The target is a PaaI family thioesterase from Cytobacillus gottheilii: MMEPYIQLNANKKIPVPPIAKLIGFFPTEIKSGETTFELETKEVHFNPMGTVHGGVLSDLADAAMGLAYSTLLKENETFTTIELKINFLKPIWLTTLKAHAKVIKKGKTIGYIDCSIYDGDGAIVAMASSTCMTLTGENAKNRKLENNT

The starting design is a 92-residue minibinder: GREQLEEIRQALLAFADKLAETETGRNNPKFRRIVDDIRRELRSVPMDRPEEEIYNELFQIAIRILRAIIRYVGSDELTKEFVDVLNLFFRN

Here is the predicted structure of the unmutated complex.
């Protein structure tokens, strides 16, 4: 498990859509350094206690923050997520979630992104942050060499 | 499946063609080069690979299109149009 995880991190660029299709969230608005994603929650998203799994919220926030950061990358840049933190503030049932991500800082190497998740009544149900490392030049090129045939 | 991936590729190509015809696409050589490179890459994507590989490659190209729109054109209308194309990756 550790070896595959390490290899996935080394090859991860922007792998948002596969998990987004599985869970059902999608972007509704994109600006420079900002994204909004939506998820209509369903019973399949619930934990055994009948509220939305924290993992669903974490994946939603990570997708929104990752795409927001990617809008600021240069042609020769990619990124990897170093840390994701999420605070679960309110239990969630059936509702439409909106996740709004905003890049707070993009430095030369380190970026910091916030994400707030709201329910259908506009209440904040979770808050997340992410630290990203920008990869340039030689580090960004390594991924393409593996897939040329 | 593969039909969906081909639909996505064609939607991205159509959008890149649209970008080439914008004022920025006609008048900014750096942007035009980026768009022409994207069009060439889209036409060259090998579609006889595992679907996950095709999907990921097309998505990376889509993000390059998005960044080019934001950086060089800055049109909210064009960005909103492209979000609809991006949603082909997220739905179904």

The site spans a proline-rich target loop from Lys13 to Pro17, helical Ala20 and Lys21, a strand region around Phe26 to Ile30, and a helix carrying Ser70 and Thr71 that runs into a loop at Leu73 to Glu75. The binder faces it with its fourth and fifth helices. Every structure and outcome here is a computed prediction, untested by experiment. Each trial edits the reference, the best binder so far.

The first trial changes Gln4 to Val, Tyr55 to Ile and Phe89 to Gln. Tyr55 rests on the target's Pro17, Pro18 and Lys21, while the other two only graze that area. Predicted affinity decreases sharply, and the binder cannot be placed reliably. Aromatic rings stack well on proline, so losing Tyr55 is a plausible cause, though both rings go at once.

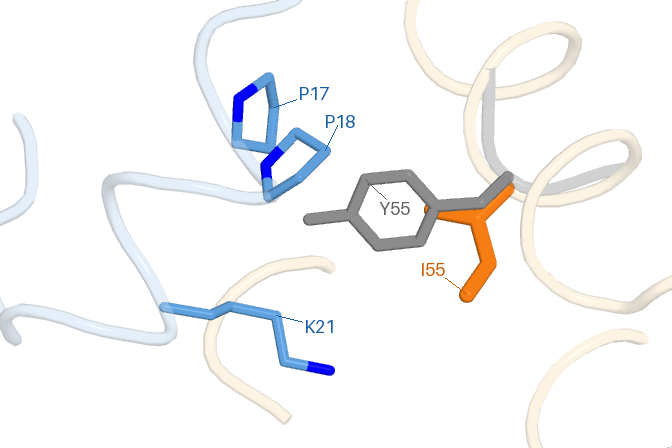
Tyr55 to Ile, overlaid on the reference pose near Pro17, Pro18 and Lys21, with the old side chain gray, the new one orange and target residues blue. The close-ups each come from a single predicted structure, whose polar contacts are dashed; the description keeps to bonds found in a majority of the models.

Next come Ile63 to Leu and Phe89 to Leu. Ile63 touches the target's Ile14, and Phe89 brushes Pro17 and Lys21. The variant underperforms badly in silico, with no dependable pose. Both edits preserve hydrophobicity, so side-chain shape may matter at one or both positions.

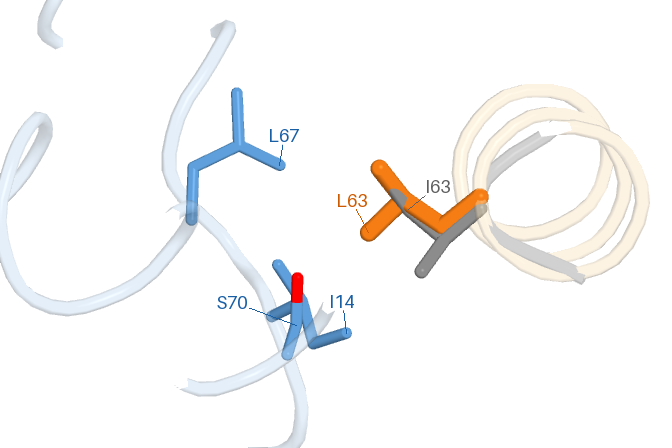
Ile63 to Leu, overlaid on the reference pose near the target's Ile14, Leu67 and Ser70.

The third trial pairs Gln60 to Met with Asn87 to Met. Gln60 lightly contacts the target's Lys13 and Ile14, and Asn87 hydrogen-bonds to the backbone of its Pro27. The pair is predicted to impair binding severely, leaving the placement uncertain. Methionine cannot supply an amide's hydrogen bonds, which may contribute.

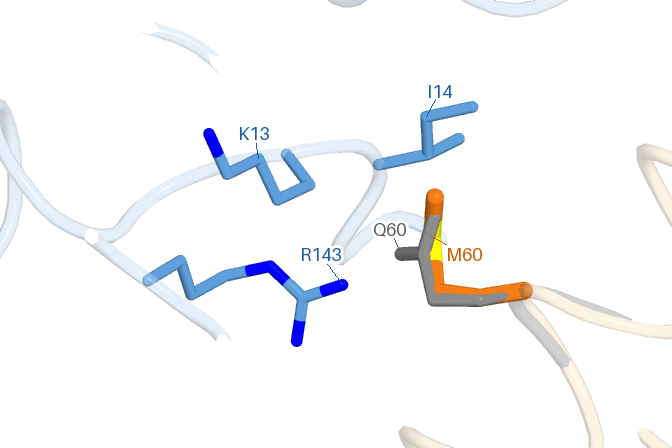
Gln60 to Met, overlaid on the reference pose near the target's Lys13, Ile14 and Arg143.

Leu86 to Val, Phe89 to Asp and Asn92 to Ser follow. The old residues merely skim the target: Leu86 at Ile30, Phe89 at Pro17 and Lys21, and Asn92 at Lys21. The modelled interface deteriorates drastically, and no trustworthy pose emerges. Such faint contacts hardly explain this; perhaps Leu86 or Phe89 supports the binder's own fold.

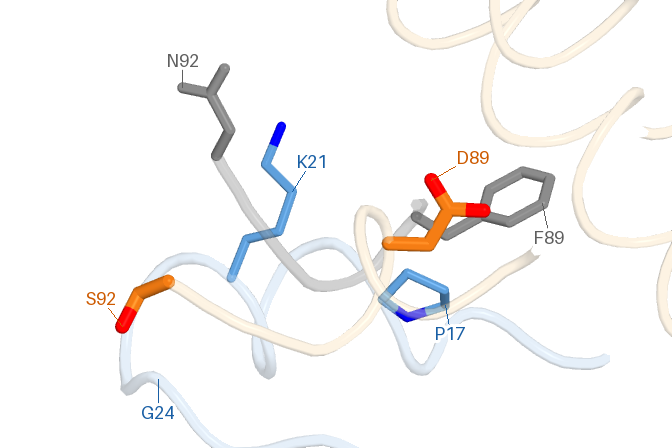
Asn92 to Ser and Phe89 to Asp, overlaid on the reference pose near the target's Pro17, Lys21 and Gly24.

The fifth trial makes Glu52 to Ala and Asp84 to Pro, at positions without lasting target contact. The variant outperforms the reference in silico and replaces it. Neither new residue engages the target either. Elsewhere, binder Gln60 settles against Ile14 and Arg67 bonds to the backbone of Lys74, while Tyr55 loses Pro17. The effect looks indirect, possibly through removing negative charge or adjusting the fifth helix, where proline would restrict the backbone.

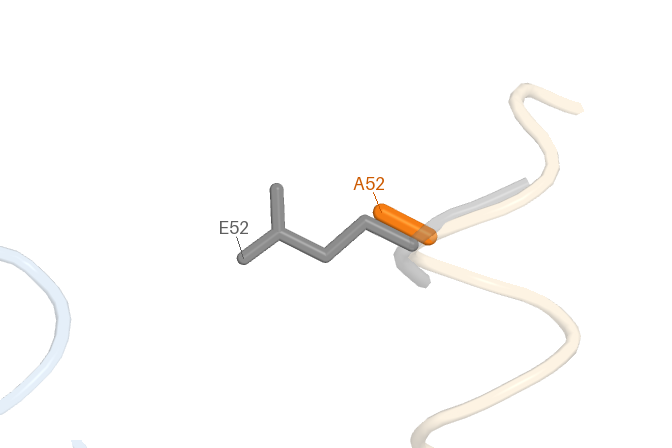
Glu52 to Ala, with no target residue close enough to be drawn.

On this background come Gln60 to Arg, Leu66 to Met and Phe89 to Tyr. Gln60 now lies against the target's Lys13 and Ile14 and bonds to the Ile14 backbone; Leu66 touches Ile30, and Phe89 grazes Lys21. The combination is expected to hurt. Met66 reaches further, adding the target's Leu67, Ser70 and Thr71, and Tyr89 still grazes Lys21. But Arg60 has no stable partner, and binder Arg67 loses its Lys74 bond. Those losses may outweigh the added packing.

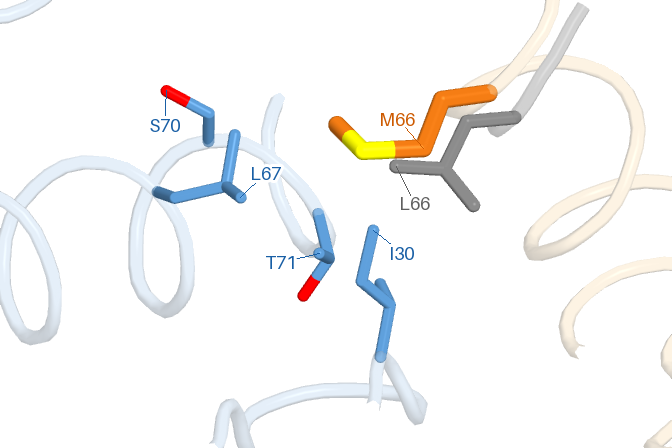
Leu66 to Met beside the target's Ile30, Leu67, Ser70 and Thr71.

The seventh trial combines Asn56 to Ser, Val83 to Ile and Phe90 to Tyr. Asn56 skims the target's Val16, Val83 covers Thr28 and Ile30, and Phe90 nestles among Ala20, Phe26, Pro27 and Phe37. Predicted affinity increases, and all three edits enter the reference. Ser56 stays peripheral, while Ile83 adds the target's Glu29. Tyr90 keeps the old partners, adds Pro17 and forms a backbone-to-backbone hydrogen bond with Lys21. Binder Tyr55 regains Pro17, and Arg67 trades its Lys74 bond for one to the Leu73 backbone and a salt bridge with Glu75. Slightly larger side chains probably fill the surface better, though no single edit can be credited.

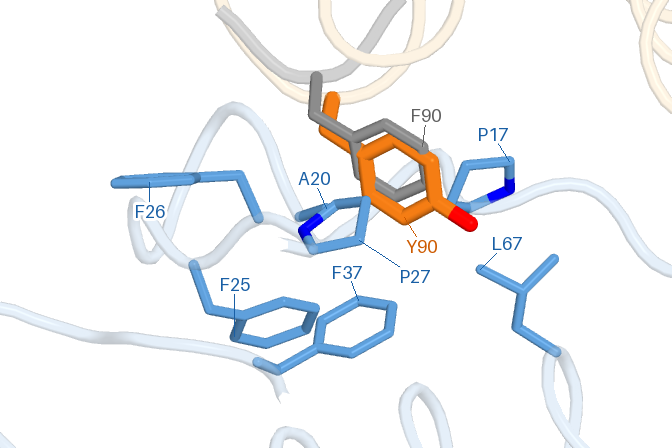
Phe90 to Tyr among target residues including Pro17, Ala20, Phe26, Pro27 and Phe37.

Then come Phe59 to Met, Thr79 to Glu and Tyr90 to Phe. Phe59 lies along the target's Pro15, Val16 and Pro17, Thr79 touches Ile30, and Tyr90 fills the pocket by Phe26. These edits are expected to hurt greatly, and the pose becomes unreliable. Phe90 was accommodated in earlier references, so suspicion falls more on losing the ring at 59 or putting a charge beside hydrophobic Ile30.

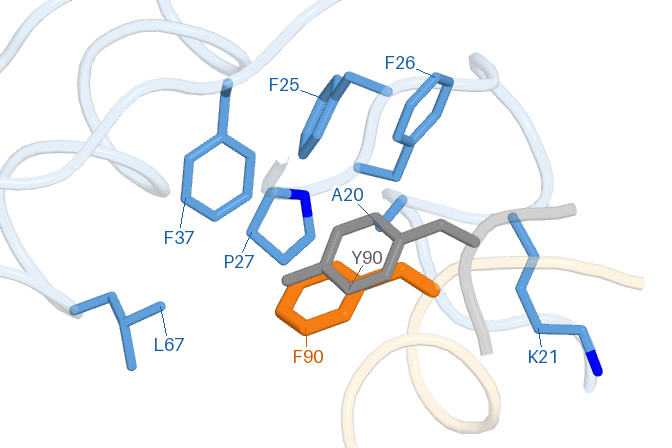
Tyr90 to Phe among target residues including Ala20, Lys21, Phe26, Pro27 and Phe37.

The ninth trial makes Gln60 to Ile, Arg67 to His and Arg91 to Ile. Gln60 holds the target's Lys13 and Ile14, Arg67 engages Thr71, Leu73 and Glu75, and Arg91 leans on Phe26. The variant heavily underperforms in silico. Ile91 keeps Phe26, and His67 keeps the Leu73 bond and touches Lys74, but the salt bridge disappears. Ile60 only brushes the target's Arg143, and binder Tyr55, Phe59 and Ile63 lose contacts with Val16 or Ile14. The binder seems to loosen at both target loops.

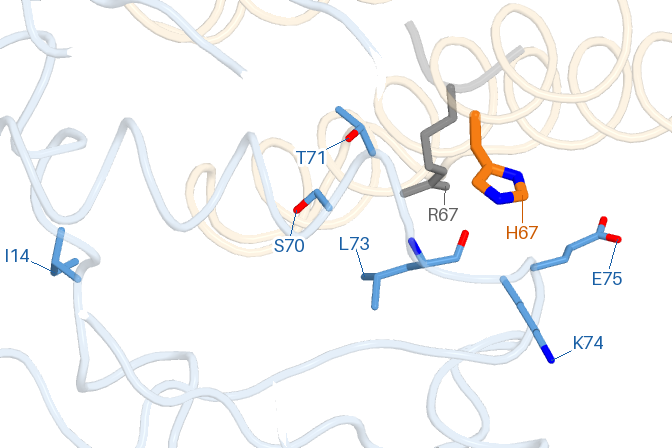
Arg67 to His near the target's Ile14, Ser70, Thr71, Leu73, Lys74 and Glu75.

Phe59 to Val, Gln60 to Tyr and Tyr90 to Ile come next. The first two old residues cover the target's Lys13 to Pro17, and Tyr90 occupies the Phe26 pocket. A large decrease in predicted affinity follows. Val59 loses hold of the loop, and Tyr60 just skims the target's Lys12. Ile90 touches Ala20, Lys21 and Phe26 but misses Pro17, Pro27 and Phe37. Short, branched side chains probably cannot span what the rings covered.

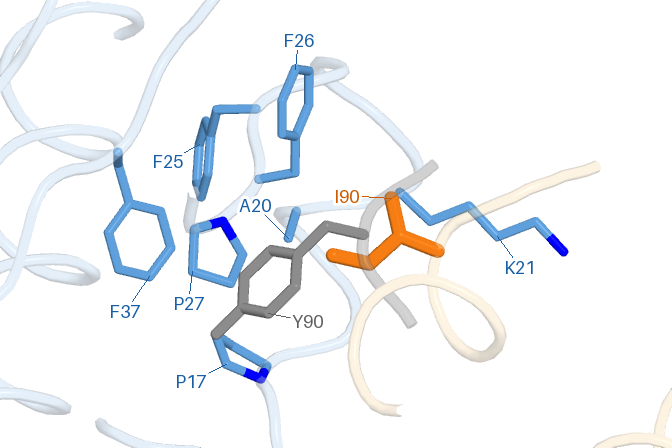
Tyr90 to Ile among target residues including Pro17, Ala20, Lys21, Phe26, Pro27 and Phe37.

The eleventh trial joins Ile63 to Tyr with Tyr90 to Thr, altering the residues that meet the target's Ile14 and the Phe26 pocket. Binding is predicted to be strongly impaired, with no credible placement. Threonine likely leaves the pocket underfilled, and tyrosine may crowd Ile14.

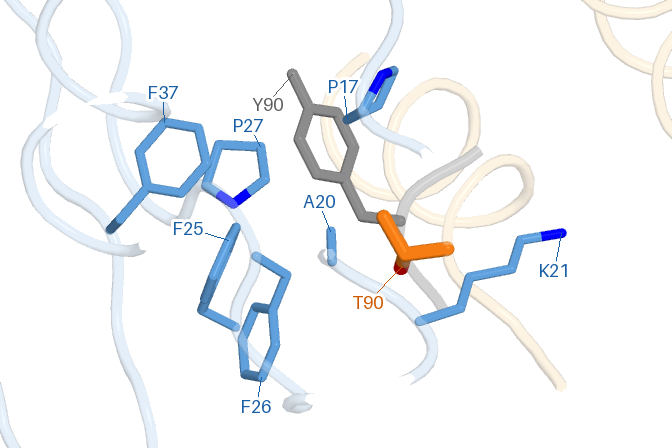
Tyr90 to Thr, overlaid on the reference pose near target residues including Ala20, Phe26, Pro27 and Phe37.

Phe59 to Met, Gln60 to Glu and Arg71 to Glu are tried together. Phe59 and Gln60 line the target's proline-rich loop, and Arg71 bonds to the backbone of its Leu73. The modelled interface deteriorates markedly. The binder shifts, none of the new residues keeps a stable contact, and binder Tyr55 and Ile63 come away from the loop. Glutamate cannot donate hydrogen bonds to backbone carbonyls, and at 71 it may also be repelled by the target's Glu75.

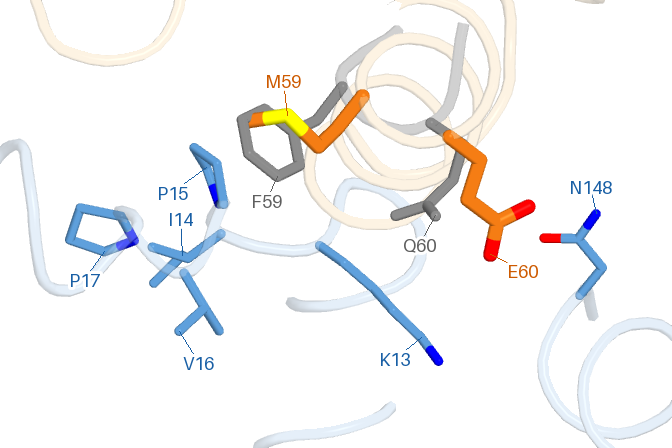
Gln60 to Glu and Phe59 to Met near the target's Lys13 to Pro17 and Asn148.

The thirteenth trial changes Arg64 to Ala and Arg71 to Tyr. Arg64 forms a salt bridge with the target's Glu75, and Arg71 has its Leu73 bond. Predicted affinity decreases. Neither replacement holds the target, and the unedited binder Arg67 also loses its links to Leu73 and Glu75, suggesting that the arginines work as a group.

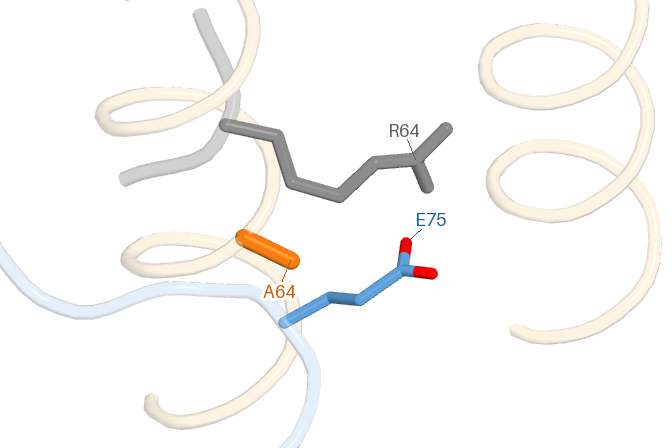
Arg64 to Ala beside the target's Glu75.

Ile70 to Leu, Asn87 to Ser and Arg91 to Gln follow. Ile70 touches the target's Ser32 and Thr71, Asn87 bonds to the Pro27 backbone, and Arg91 rests on Phe26. Predicted affinity is essentially unchanged, and the reference stays. Leu70 swaps Ser32 for Lys31, Ser87 and Gln91 make only light contact, and binder Tyr55 and Phe59 lose some loop packing. New hydrogen bonds from binder Gln4 to Lys21 and from Arg67 to the Ser70 backbone may compensate. The Asn87 bond appears dispensable here, so its loss alone may not explain the third trial.

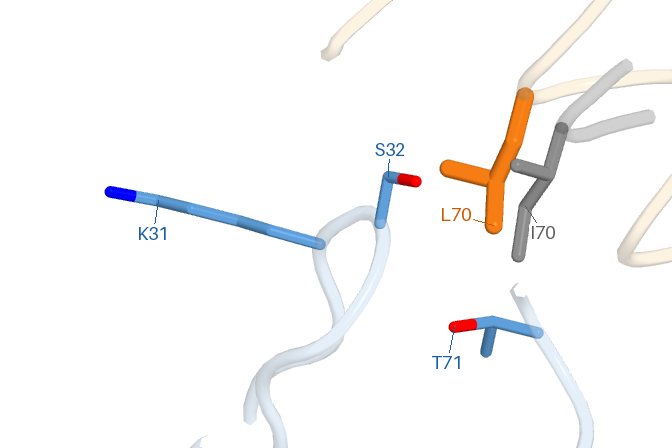
Ile70 to Leu beside the target's Lys31, Ser32 and Thr71.

The fifteenth trial pairs Tyr55 to Asn with Ile83 to Lys. Tyr55 covers the target's Val16 and Pro17, and Ile83 lies across Thr28, Glu29 and Ile30. The variant underperforms by a wide margin in silico. Asn55 scarcely reaches Val16. Lys83 bonds to the Thr28 backbone but gives up Glu29 and Ile30, and binder Tyr90 loses its Lys21 bond. The new polar link apparently cannot repay the lost hydrophobic packing.

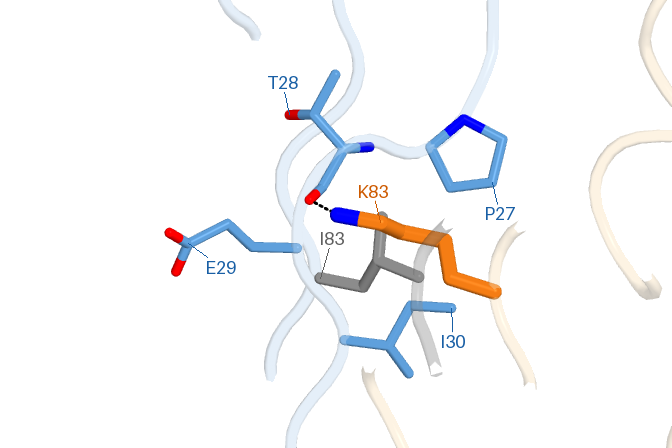
Ile83 to Lys beside the target's Pro27, Thr28, Glu29 and Ile30.

The best design overall comes from the seventh trial and carries Glu52 to Ala, Asn56 to Ser, Val83 to Ile, Asp84 to Pro and Phe90 to Tyr. It far outperforms the start in silico, with a confidently modelled interface.

Its sequence is: GREQLEEIRQALLAFADKLAETETGRNNPKFRRIVDDIRRELRSVPMDRPEAEIYSELFQIAIRILRAIIRYVGSDELTKEFIPVLNLFYRN

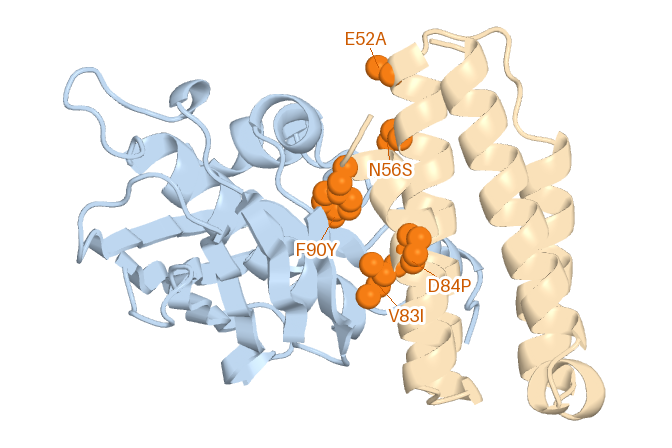
The whole final complex, with the target pale blue, the binder pale orange and side chains that differ from the start as orange spheres.

The predictions favor a binder that covers this target's hydrophobic patches and secures their edges with polar contacts, although edits always came in groups, so each preference is an inference. Binder position 90 suits a large aromatic, with Tyr in the best design, reaching the target's Pro17, Ala20, Phe26, Pro27 and Phe37. The proline-rich loop favors rings at 55 and 59, Ile at 63, and Gln at 60 to bond with the Ile14 backbone. Around the target's Ile30, Leu66, Thr79 and Ile83 provide uncharged packing, while arginines at binder positions 64, 67 and 71 engage the target's Glu75 and Leu73 backbone. Positions 70, 87 and 91 appear more forgiving.

The models argue against shrinking the aromatics, placing charges near Ile30 and removing the arginines that face the Glu75 loop. They also suggest leaving Phe89 alone: it makes little target contact, yet every variant that replaces it underperforms in silico.